The starting design is a 112-residue nanobody modelled against a largely helical surface of its target, a DUF3263 domain-containing protein from Actinomycetota.

Target sequence: MTDLDTVPLTDRDRAILDFERSWWTRGGVKETAIGEELELSASRYYALLAEIMDMPAAMDHDPLLVRRLRRLRDARRRSRAAGAEAARDADAGGRP

Starting nanobody: EVQLVESGGGLVQAGGSLRLSCVASGIDIGDYLVAWYRQPPGNERDWVATIDEEETKYADSVKGRFTVSRDNAKNTLYLQMNSLEPEDTATYYCWDELSSIWGQGTLVTVSS

Predicted structure:
């Protein structure tokens, strides 16, 4: 049992999740909208989001979003690893 | 690497119809939220439609006229545009949440 099982979402936590769920409908640049609507820097927003999405309370609040975010995080980690390997292969003489 | 390639744009008369396609590679569009946006000349990019799992959503300006759909076997997103108006003139972009990249876009021009 971790502390995360007993921690409720704050109002800011819910606002972050709700923004992540529908940010694309606003148009423009996501990071600008984060600053304007949530008064957070982009780096702080993403740091908070990463902590929030692992909380059980976040899964209770918006399970589809949380499962998608976890899936996205995992896919992005795999993509970065694959890109790094391709770059190493190209540098090692994969070019010709 | 994720790639999105839009096609199907062109010149069409007001009241006409057009179907746009977005062919994806490097991502399974059935697993992620995907969307259409458009950028009218001289304006900011606007959201048009979103599809995830089994839910679709539309901007008010296109509701009832546009339909988003996907064919997971072809990994392709579609936008059926009916009853086109000159205000629909824009470059249309496909977007996916995994990569957060935009395609190169396909130009739709609606003449009066």
């Amino acid at each position: 049992m971790t502390d995360l099982d007993t921690v409720p979402l704050t109002d800011r936590d819910r606002a972050i999740l709700d923004f992540e769920r529908s940010w694309w409908t606003r148009g423009g640049v996501k990071e600008t909208a984060i600053g304007e609507e949530l008064e957070l820097s982009a780096s702080r927003y993403y740091a908070l989001l990463a902590e929030i999405m692992d909380m059980p309370a976040a899964m209770d609040h918006d399970p589809l979003l949380v499962r998608r975010l976890r899936r996205l995080r995992d896919a992005r980690r795999r993509s970065r690893a694959a890109g790094a390997e391709a770059a190493r292969d190209a540098d090692a003489g994969g070019r010709p | 690497e994720v790639q999105l390639v839009e096609s199907g744009g062109g010149l069409v008369q007001a009241g006409g119809s057009l179907r746009l396609s977005c062919v994806a590679s490097g991502i399974d569009i059935g697993d992620y939220l995907v969307a259409w946006y458009r950028q009218p000349p001289g304006n900011e990019r606007d959201w048009v439609a979103t599809i995830d799992e089994e839910e679709t959503k539309y901007a008010d300006s296109v509701k009832g006229r546009f339909t988003v759909s996907r064919d997971n076997a072809k990994n392709t997103l579609y936008l059926q545009m009916n009853s086109l108006e000159p205000e629909d003139t824009a470059t249309y972009y496909c977007w996916d949440e995994l990569s957060s990249i935009w395609g190169q876009g396909t130009l739709v021009t609606v003449s009066s």

All structures and binding outcomes here come from computation rather than experiment. Numbering runs sequentially along each chain, without an antibody scheme.

The nanobody gathers L33 of CDR1, T50 of CDR2 and framework residues Y37 and W47 around the target's W24. Its CDR3 lays W95 against target W23, pairs E97 with target R68 and rests L98 on target L72. This is our first working design.

## L33P

Binder L33 lies against target W24 and R68. What happens with a proline there?

The variant ranks worse, and no reliable pose emerges. Proline is shorter and constrains the backbone, so it may remove packing or distort CDR1.

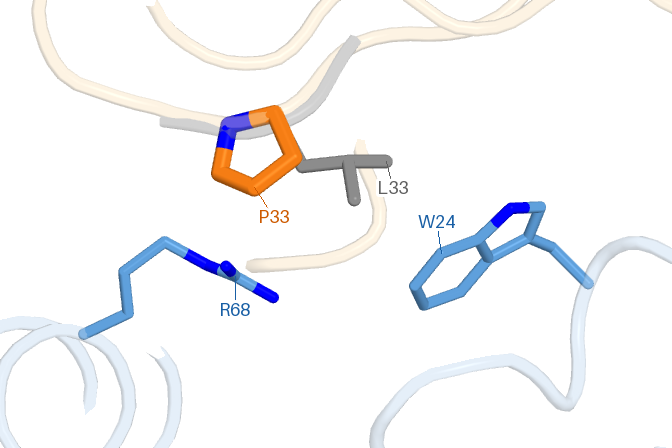
L33P, laid onto the earlier pose beside target W24 and R68, with the old side chain gray, the new one orange and target residues blue. In every panel, a dashed line is a polar contact in that particular model; the text follows the consensus of the predictions, so the two can differ.

## Y32V and E97D

Binder Y32 touches target L72, as does E97, which also forms a salt bridge with R68. How does the design fare with valine at 32 and aspartate at 97?

Predicted binding is weaker, and the nanobody cannot be placed with confidence. Aspartate may fall short of R68, but the mutations' effects cannot be separated.

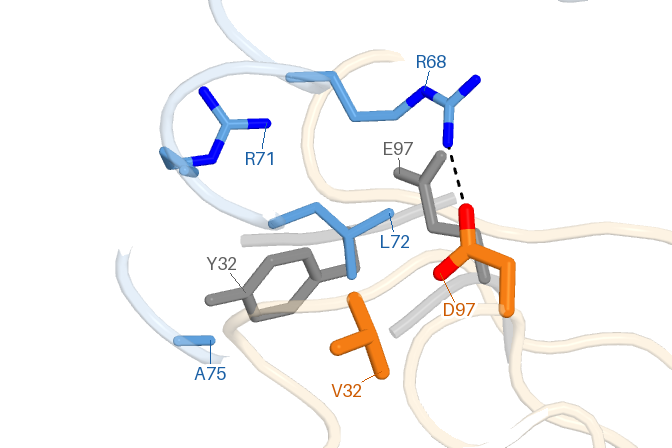
Y32V and E97D with target R68, R71, L72 and A75.

## E53P

In CDR2, E53 only grazes target L64. Does proline help or hurt here?

This mutation is expected to enhance affinity, and it joins the working design. P53 rests against target R71, while binder D52 gains a salt bridge to R71 and E54 gains one to R67. The backbone hydrogen bond between binder D31 and R71 is lost. Proline plausibly shapes the loop so that its acidic neighbours face the arginines.

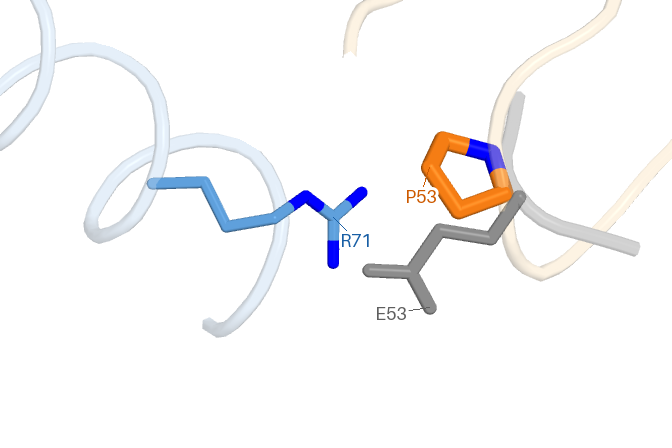
E53P beside target R71, with the old binder laid onto the new pose.

## E54Y

Binder E54 now touches target L64 and pairs with R67 and R71. What does a tyrosine do in its place?

It is inferior by the score. Y54 keeps the L64 contact without the salt bridges, and binder D52 also lets go of R71, although D31 regains its hydrogen bond. A neutral ring seems a poor substitute for negative charge here.

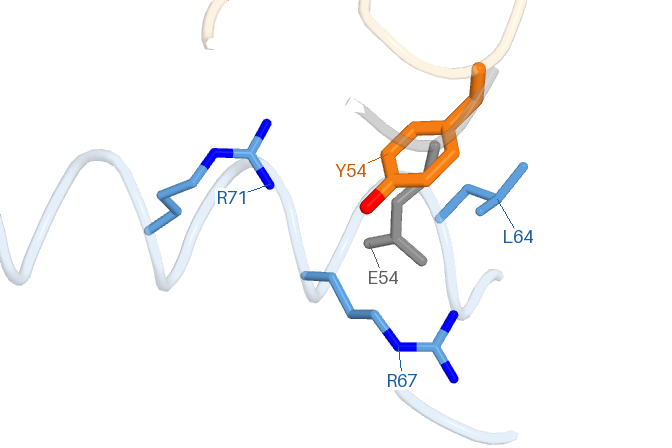
E54Y with target L64, R67 and R71.

## E97T

Binder E97 pairs with target R68, touches L72 and makes a backbone hydrogen bond to R76, but it also lies near the target's acidic E20. How should neutral threonine compare?

It ranks far worse and yields no dependable pose. Reaching R68 with a long acidic side chain probably matters more than relieving any repulsion from E20.

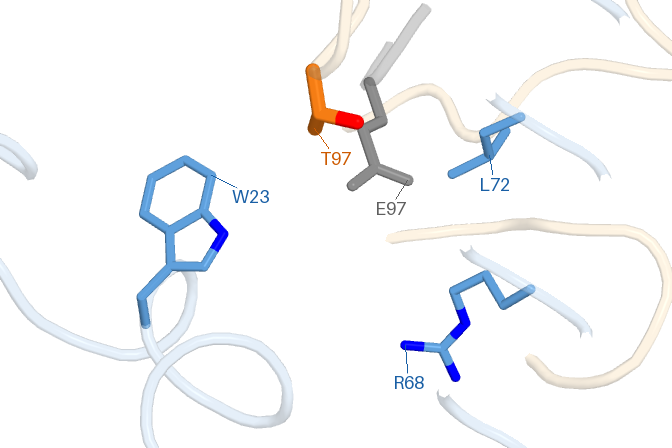
E97T with target W23, R68 and L72.

## D52N and S100A

Binder D52 forms a salt bridge with target R71, while S100 has no lasting contact. What follows when they become asparagine and alanine?

The pair is expected to reduce affinity. N52 merely brushes target R68, and A100 remains unengaged. The bridge from 52 to R71 disappears, as does that from binder E54 to R67, while D31's hydrogen bond returns. The missing charge is the likelier cause, though neither mutation is tested alone.

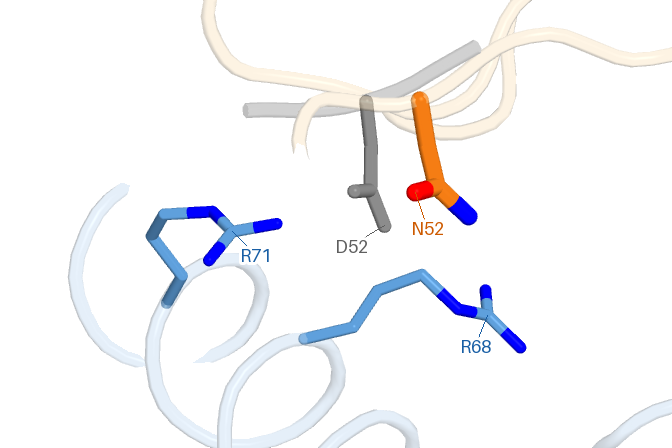
D52N with target R68 and R71.

## L33K

Return to binder L33, set against target W24 and R68. What if it becomes a lysine?

Predicted binding weakens. K33 still touches W24 but brings positive charge close to R68. Binder Y37 loses its packing with W24, and D52 and P53 lose their contacts with R71. Together with the proline variant, this suggests that the site suits an uncharged side chain with leucine's reach.

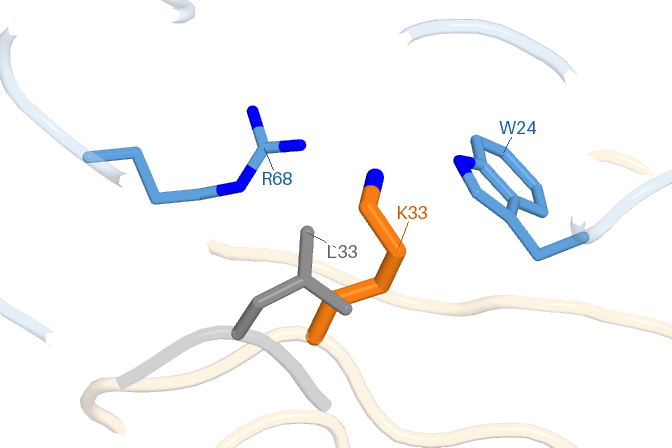
L33K beside target W24 and R68.

## D52E

Glutamate keeps the charge with which binder D52 meets target R71. Does the extra methylene matter?

The variant is inferior by the score, and its pose is uncertain. No contacts are available to explain this, but the site may require aspartate's length as well as its charge.

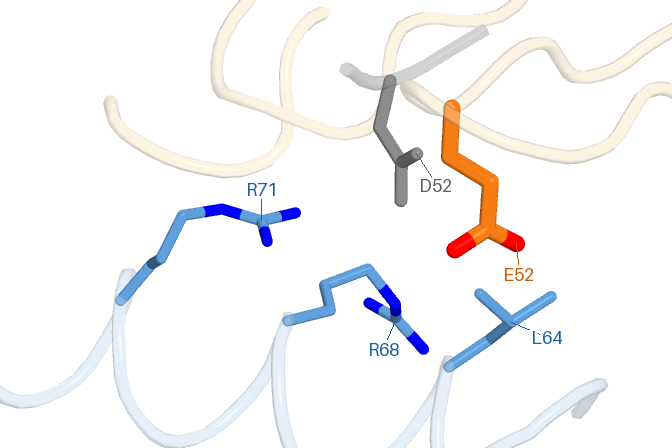
D52E with target L64, R68 and R71.

## T50V and K57Q

Binder T50 sits against target W24, and K57 lies near the similarly charged R21. What would you expect from valine at 50 and glutamine at 57?

Predicted binding is stronger, so the working design takes on both mutations. V50 still meets W24, and Q57 lightly touches target R21, S22 and W24, though binder Y37 no longer packs against W24. Reduced repulsion, a more hydrophobic neighbour for the tryptophan, or both could be responsible.

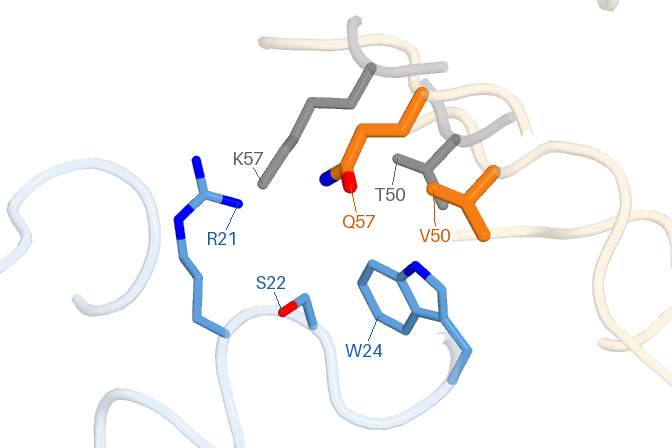
T50V and K57Q with target R21, S22 and W24.

## E55W

Binder E55 makes a salt bridge with target R21. What comes of exchanging it for tryptophan?

The variant ranks better and becomes the working design. W55 gives up the bridge and settles against target W24 and L64. Covering this hydrophobic patch probably outweighs the lost charge pair.

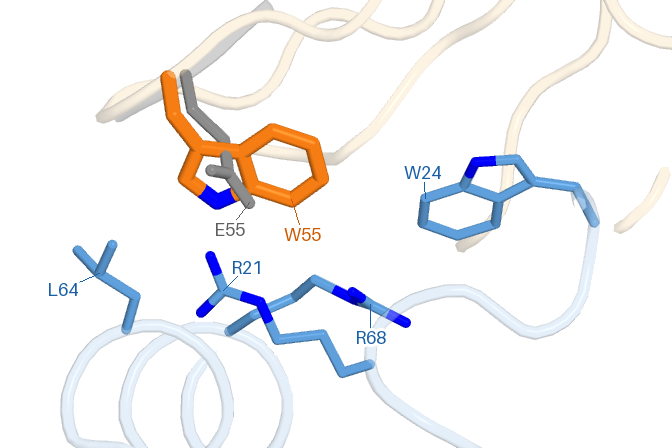
E55W with target R21, W24, L64 and R68.

## L98Y

In CDR3, L98 now lies across target L72, A75 and R76, with a backbone hydrogen bond to R76. How does tyrosine compare?

Predicted binding is about the same, and leucine stays. Y98 reproduces those contacts, suggesting room for a ring, although binder Y32 loses its contacts with target R71 and R78.

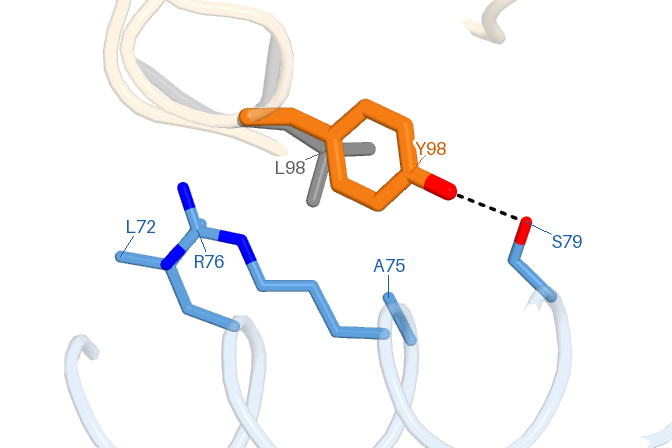
L98Y with target L72, A75, R76 and S79.

## E54L

Binder E54 touches hydrophobic L64 on the target while pairing with R67 and R71. Which way does leucine move the design?

The mutation is expected to reduce affinity. L54 retains only the L64 contact. As with tyrosine, packing apparently cannot make up for the salt bridges.

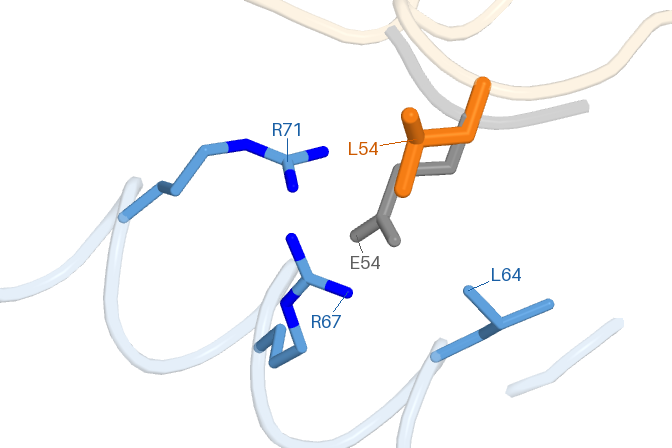
E54L with target L64, R67 and R71.

## P53W

Binder P53 rests on target R71. What happens when tryptophan takes its place?

Predicted binding is far weaker. W53 still contacts R71, but neighbouring E54 loses its hold on target L64, R67 and R71. This supports the idea that proline's value lies in arranging the loop.

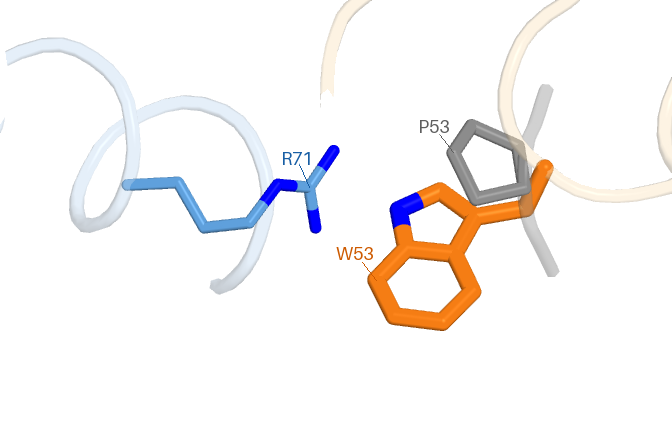
P53W beside target R71.

## L98I

Binder L98 spans target L72, A75 and R76. Does its isomer, isoleucine, behave any differently?

It ranks worse. I98 keeps L72 and the backbone hydrogen bond but no longer packs against A75 or R76. Branching next to the backbone may deny it the reach that leucine and tyrosine share.

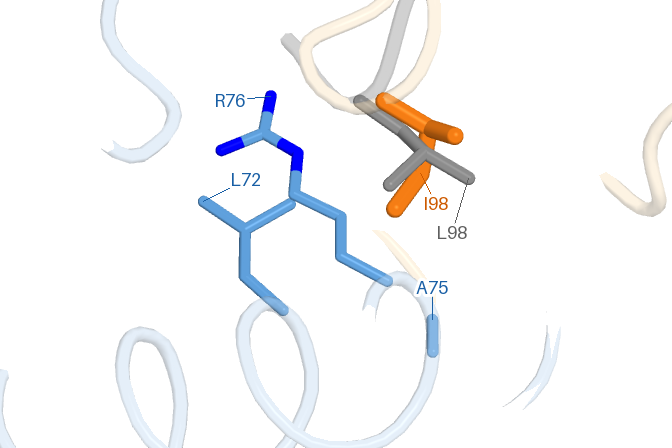
L98I with target L72, A75 and R76.

## Y32R

In the working design, binder Y32 touches target R71 and A75 and hydrogen-bonds to R78. What does arginine do among these neighbours?

The ranking hardly moves, and tyrosine is retained. R32 sits near the like charge of R78, and binder E97 and L98 lose their backbone hydrogen bonds to target R76, while E54 gains packing against R67. These contacts do not readily explain the even outcome.

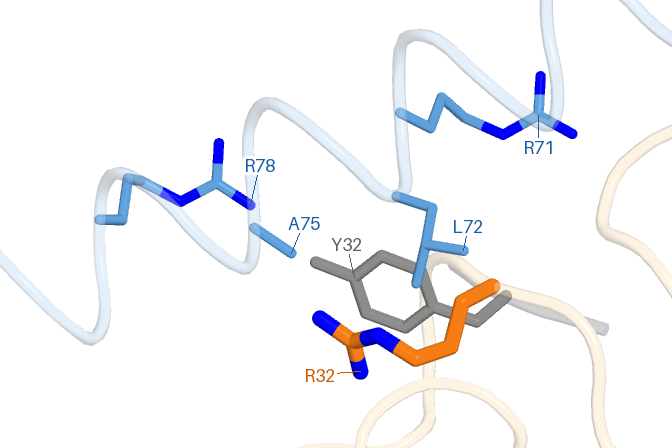
Y32R with target R71, L72, A75 and R78.

## W55F and Q57M

Binder W55 covers target W24 and L64, and Q57 now hydrogen-bonds to W24. How do phenylalanine at 55 and methionine at 57 fare?

The variant is about level by the score and is not carried forward. F55 touches W24 but not L64, M57 lies against target S22 and W24, and binder E54 adds packing with R67. Gains and losses may cancel.

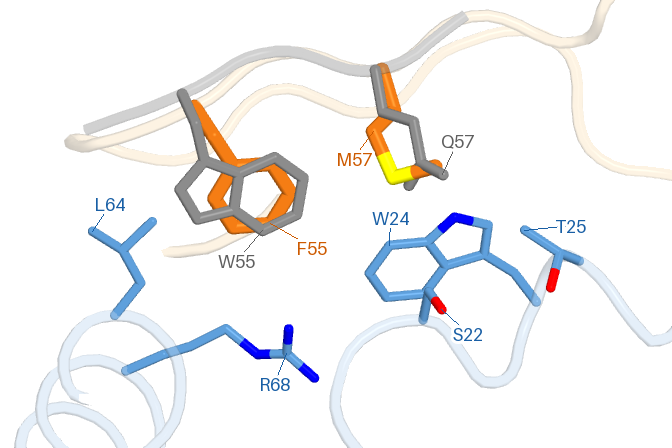
W55F and Q57M with target S22, W24, T25, L64 and R68.

## What the target wants

The best design overall carries T50V, E53P, E55W and K57Q. It ranks far better than the start, and its interface is predicted with confidence.

Final nanobody: EVQLVESGGGLVQAGGSLRLSCVASGIDIGDYLVAWYRQPPGNERDWVAVIDPEWTQYADSVKGRFTVSRDNAKNTLYLQMNSLEPEDTATYYCWDELSSIWGQGTLVTVSS

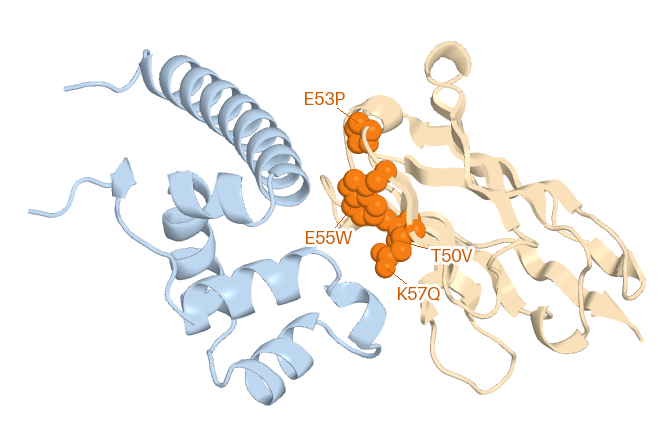
The whole final complex, with the target pale blue, the binder pale orange and the side chains that differ from the start as orange spheres.

The predictions favor a binder that meets the target's arginines with well-placed acids: aspartate at 52 for R71, glutamate at 54 for R67 and R71, and glutamate at 97 for R68. Proline at 53 appears to hold the CDR2 acids in position.

They also favor hydrophobic cover for target W24 and its surroundings, with leucine at 33 and an aromatic ring at 55. Valine at 50 and a neutral residue at 57 are supported as a pair, while binder W47 and W95 make contact but remain untested. At 98, either leucine or tyrosine spans target L72, A75 and R76.

The predictions argue against neutralizing or resizing the key acids, proline or lysine at 33, tryptophan at 53 and isoleucine at 98.